# Editing a nanobody against ABC-three component system middle component 7

Our target is ABC-three component system middle component 7, from Gammaproteobacteria: MPNKTIPLEESSLYKACQLLEVLESPIDLVELYQKNKKIFSDMSSYIDALDMLYILGKIDVKEGVVHFA

Our starting nanobody, numbered sequentially along its chain, is: EVQLVESGGGLVEAGGSLRLSCVASGLTGSITSMAWFRQVPGQEREFVSHIRWRIGFAYYADSVKGRFTISRDNAKNAMYLQMNELKPDDTAVYYCAAITRYPDSLEYPSDYEFWGQGTQVTVSS

Folding the sequences together gives this model.
Amino acid sequence: MPNKTIPLEESSLYKACQLLEVLESPIDLVELYQKNKKIFSDMSSYIDALDMLYILGKIDVKEGVVHFA
Amino acid sequence: EVQLVESGGGLVEAGGSLRLSCVASGLTGSITSMAWFRQVPGQEREFVSHIRWRIGFAYYADSVKGRFTISRDNAKNAMYLQMNELKPDDTAVYYCAAITRYPDSLEYPSDYEFWGQGTQVTVSS
Repeated sequence: MPNKTIPLEESSLYKACQLLEVLESPIDLVELYQKNKKIFSDMSSYIDALDMLYILGKIDVKEGVVHFA
Repeated sequence: EVQLVESGGGLVEAGGSLRLSCVASGLTGSITSMAWFRQVPGQEREFVSHIRWRIGFAYYADSVKGRFTISRDNAKNAMYLQMNELKPDDTAVYYCAAITRYPDSLEYPSDYEFWGQGTQVTVSS
């Protein structure tokens, strides 16, 4: 009985796109999380989103600092 | 598949340091996280630390926080565990683990798909 769906605005990819729209570069990884807690309820989902942006070639992370790629 | 080989274990006196290495080979491009676990005979594998592979974000079990540091070198496909202020309670076989998926948790052995053969760390008093 698979009637559960994840609303678009709750998906990891959608949240990654929201993060990209507000990203200031360069910014500390932890500071970026703290400023965007309305998008992300926990660190794990935030890191998943960053990883997706990294895979897509949108960001790089060096010594805990997020950069536009 | 991904193959993992640990090294760097040995015998050390309490208060000493050791550095463990884990080298990944095979289809390593899809690794999302790697971890260290440890096991005392007769007990289940205990979480030590994990690192989010591409981002470099690390997390530690409370028992090792402040004493152990996990790191990685993506170019060498290698993960490291610097173990300082070692205690007899840290004596165990240390295992490297890796995963290519995004699970809800990264602190349980069942979260990881690939495992090394382990390296023995013995801390004498």

Every structure here is a prediction, and every effect on binding is judged by scoring the modelled interface, with nothing measured.

## P103G and Y108R

We begin in the binder's CDR3 with P103G and Y108R, and the mutant ranks higher than the starting design. P103 has no lasting contact with the target, whereas G103 makes a backbone hydrogen bond to target D48. Next door, binder D104 gains a backbone hydrogen bond to target S44. Position 108 stays unengaged with either side chain.

Proline has no amide hydrogen and restricts the backbone, so glycine plausibly lets the loop settle against the target helix, though we cannot separate the two edits. Both enter our baseline, the best design so far.

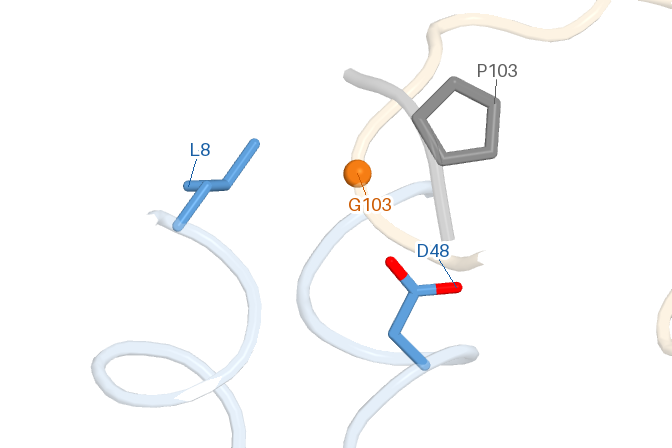
P103G near target L8 and D48, with the old binder laid onto the new pose; the old side chain is gray, the new one orange and target residues blue. These views use one predicted model apiece and draw its polar contacts as dashes; the description keeps to bonds found in a majority of the models.

## Y102A and D104R

Staying in CDR3, Y102A with D104R is predicted to destabilize the complex severely. In the baseline, binder Y102 lies against target D48, D51 and M52 and hydrogen-bonds to D51, while D104 holds target S44 through its backbone. The mutant cannot be placed reliably, so we have no new contacts to read. Alanine lacks both ring and hydroxyl, a likely cost, although the arginine may contribute.

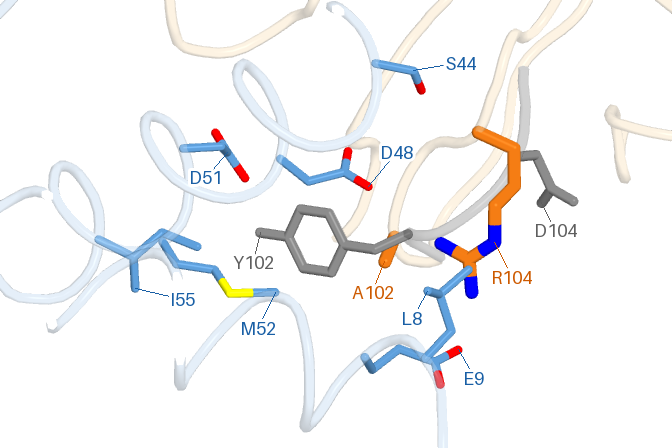
Y102A and D104R laid onto the earlier pose, near target S44, D48, D51 and M52.

## Y102R and S105L

Now take Y102R with S105L, which ranks far lower. You might expect arginine to suit target D48 and D51, yet no convincing binding mode emerges. Perhaps charge cannot replace the flat packing surface of tyrosine. Binder S105 only grazes target S44, but a bulkier leucine there could also interfere.

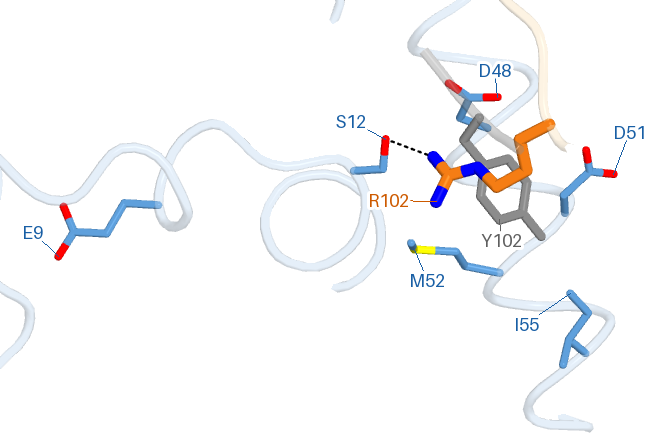
Y102R, with target E9, D48, D51 and M52 among the residues drawn.

## F57L

Over in CDR2, the single edit F57L is expected to hurt badly. Binder F57 rests on a hydrophobic patch made of target L29, M43 and I47, and with leucine the docking becomes uncertain. Here we can assign the loss to one edit. Leucine is also hydrophobic, which suggests that the patch needs the reach or shape of the aromatic ring.

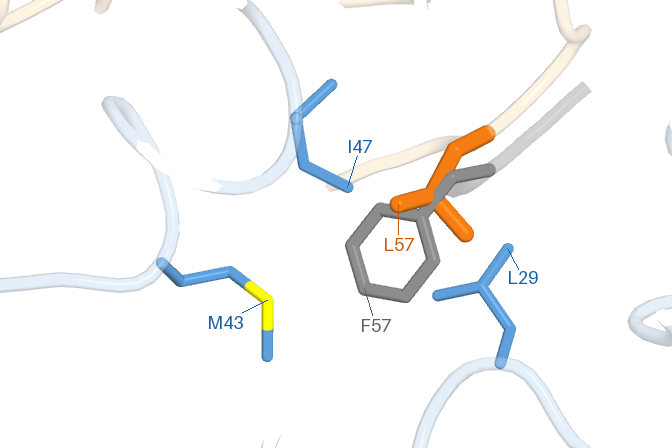
F57L beside target L29, M43 and I47.

## R52T, S110E and D111S

Combining R52T in CDR2 with S110E and D111S in CDR3 gives a mutant far inferior by the score. Binder R52 forms a salt bridge with target D48, hydrogen-bonds to S44 and leans on I47, while the two CDR3 residues make no persistent contact. The mutant has no dependable pose. Short, neutral threonine is the natural suspect, though it is not tested alone.

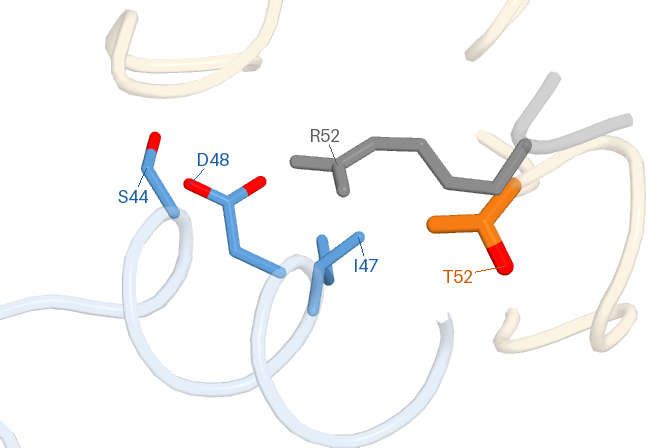
R52T beside target S44, I47 and D48.

## I99A

Near the start of CDR3, I99A is predicted to stabilize the complex. Neither isoleucine nor alanine touches the target consistently, so the contacts do not explain the gain. A smaller side chain might change how the loop sits, but that is conjecture. We carry A99 forward alongside G103 and R108.

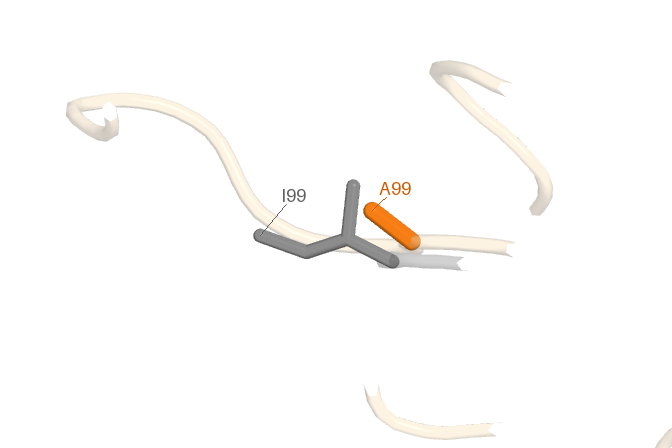
I99A, with no target residue near enough to draw.

## R52G, D104S and D111S

Against this updated baseline, R52G with D104S and D111S ranks much lower. Glycine removes the side chain that pairs with target D48 and covers I47, and the prediction finds no clear placement. Serine could in principle keep the backbone bond from binder position 104 to target S44, and D111 has no regular partner, so suspicion again falls on losing R52.

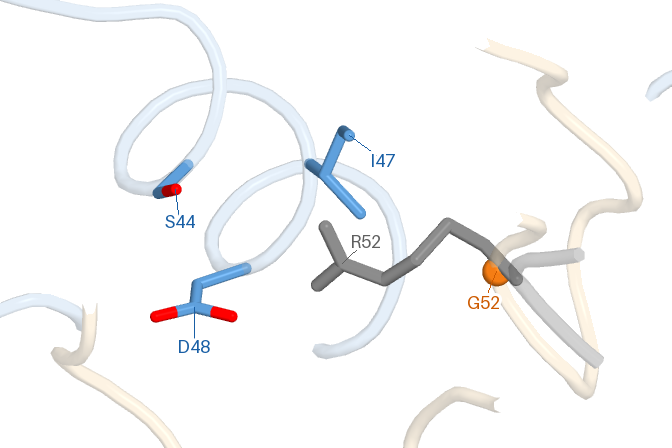
R52G with target S44, I47 and D48.

## R54H, G103P and D104T

Next come R54H, G103P and D104T, which together are expected to hurt greatly. Binder R54, in CDR2, makes a salt bridge to target D51 and lies along the target's Y54 and I55. Histidine is shorter and mostly neutral, while restoring proline probably costs the backbone bond to target D48. Branched threonine might also disturb the bond to target S44. Without a trustworthy pose, we cannot divide the blame.

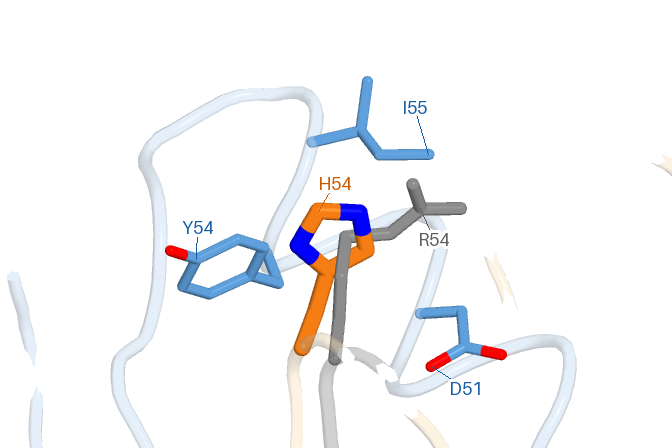
Binder R54H beside target D51, Y54 and I55.

## R54Y, G103Y and D104S

At the same positions, R54Y, G103Y and D104S prove far inferior by the score. The binder's placement is again unresolved. Tyrosine at binder position 54 offers packing surface but no positive charge for target D51. At 103, it may crowd a backbone that approaches target D48 closely, and the effect of serine at 104 is hidden among these changes.

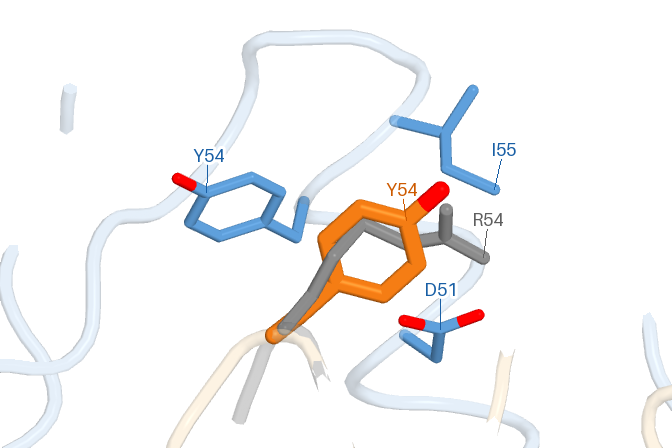
Binder R54Y laid onto the earlier pose, beside target D51, Y54 and I55.

## T32H and F57D

Pairing T32H in CDR1 with F57D in CDR2 is predicted to destabilize the complex sharply. Binder T32 only brushes target D51, whereas F57 covers target L29, M43 and I47. No credible pose remains. Burying aspartate's charge on that nonpolar patch should be costly, which fits the need for the ring suggested by F57L, though histidine may add its own penalty.

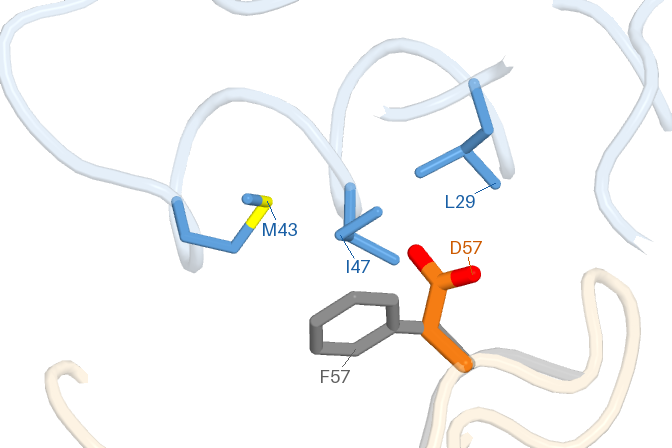
F57D laid onto the earlier pose, against target L29, M43 and I47.

## G29S

With G29S in CDR1, the ranking is essentially unchanged. Neither glycine nor serine holds a contact with the target, so this small addition seems to have little to gain or disturb. The baseline keeps G29.

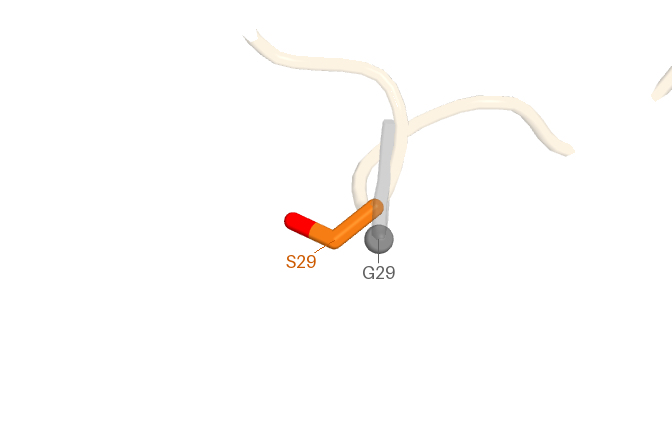
G29S, with no target residue within drawing range.

## R54M

What about R54M alone? It ranks far below the baseline. Methionine is long and flexible and could plausibly lie along the target's Y54 and I55, but it cannot form the salt bridge to target D51, and the complex loses its well-defined pose. Here the edit is isolated, and we can infer that arginine's charged tip matters, in keeping with the histidine and tyrosine mutants.

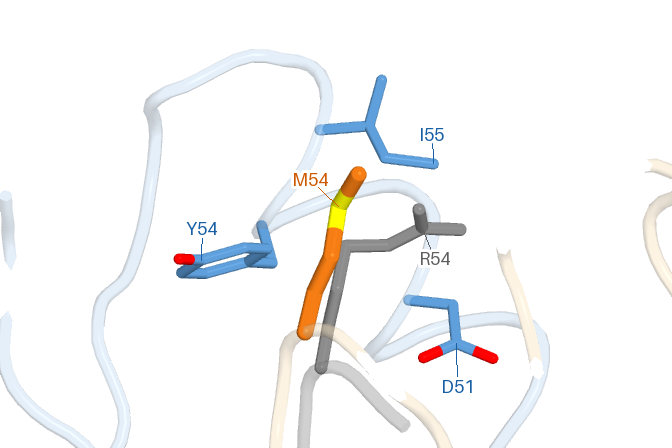
Binder R54M with target D51, Y54 and I55.

## I55M, Y102T and G103N

The edits I55M, Y102T and G103N, spanning CDR2 and CDR3, are expected to hurt severely. Binder I55 nestles among target I47, L50, D51 and V61, where methionine may fit less snugly. Threonine at 102 lacks tyrosine's ring and reach, and asparagine at 103 may constrain the backbone by target D48. The mutant has no reliable placement, and with so much altered we learn little about binder I55 itself.

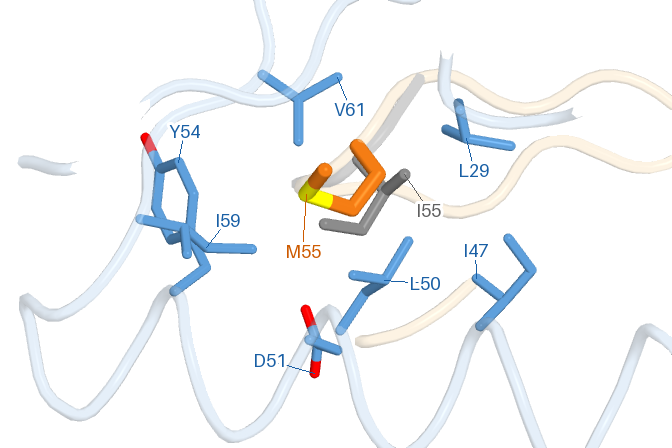
Binder I55M laid onto the earlier pose, near target I47, L50, D51 and V61.

## T32V, S33A and D104Q

Now we combine T32V and S33A in CDR1 with D104Q in CDR3, and the mutant is superior by the score. Binder V32 skims target D51 just as threonine does, position 33 stays unengaged, and Q104 keeps the backbone hydrogen bond to target S44.

These unchanged contacts leave the gain unexplained. Removing a negative charge near an acidic target surface might help, as might a less polar CDR1. We do learn that position 104 need not be aspartate. All three edits join the baseline.

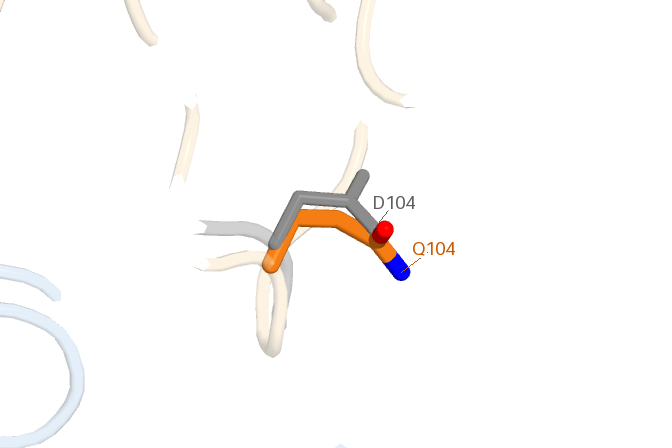
D104Q, with no target residue close enough to be shown.

## Y102N and S105D

In CDR3, Y102N with S105D ranks far lower than that baseline. Asparagine can form hydrogen bonds, but it is probably too small to reproduce tyrosine's packing across target D48, D51 and M52. Aspartate at 105 replaces a glancing contact with target S44 and brings negative charge toward an acidic helix. Either could account for the lack of a settled pose.

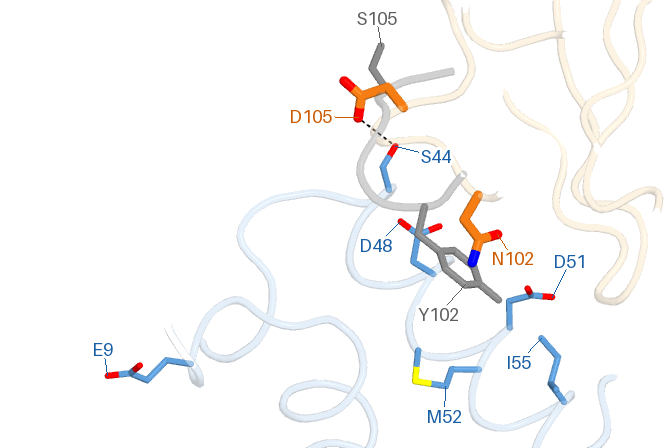
Y102N and S105D near target S44, D48, D51 and M52.

## R54G, F57W and G103Y

Together, R54G, F57W and G103Y are predicted to destabilize the complex greatly. Glycine at 54 gives up the salt bridge to target D51, tyrosine at 103 adds bulk near target D48, and tryptophan may overfill the patch at target L29, M43 and I47. The docking is uncertain, and we cannot tell whether tryptophan alone would be tolerated.

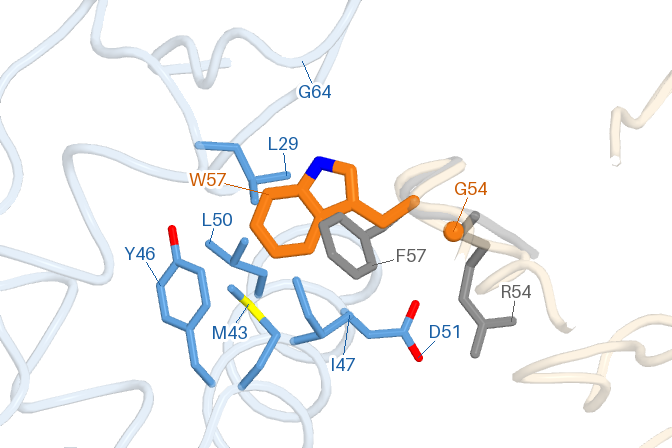
F57W and R54G laid onto the earlier pose, near target L29, M43, I47 and D51.

## The design with T32V, S33A, I99A, P103G, D104Q and Y108R

Our best design overall carries these six edits, ranks far higher than the start and has a confidently predicted interface. Its sequence is: EVQLVESGGGLVEAGGSLRLSCVASGLTGSIVAMAWFRQVPGQEREFVSHIRWRIGFAYYADSVKGRFTISRDNAKNAMYLQMNELKPDDTAVYYCAAATRYGQSLERPSDYEFWGQGTQVTVSS

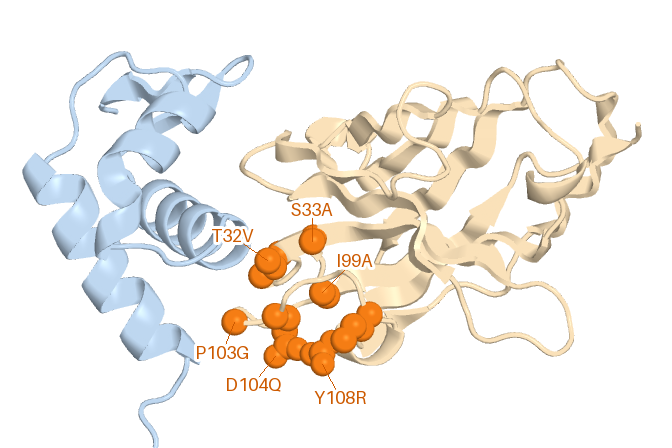
The whole final complex, with the target pale blue, the binder pale orange and side chains that differ from the start as orange spheres.

So what does this target want? The predictions favor a binder that meets both the acidic and the nonpolar parts of its helical surface. In CDR2, that means arginines at 52 and 54 for target D48 and D51, isoleucine at 55 against target I47, L50 and V61, and phenylalanine at 57 on target L29, M43 and I47. Single edits support R54 and F57, while the case for the others rests on contacts and combined edits.

In CDR3, the predictions favor tyrosine at 102 for packing and hydrogen bonding, glycine at 103 with its backbone bonded to target D48, and a residue such as glutamine at 104 that preserves the backbone bond to target S44. They disfavor neutralizing the CDR2 arginines, shrinking or charging the aromatic positions, and combinations that replace G103. The higher-ranking designs keep the main contacting side chains intact and adjust the loops around them.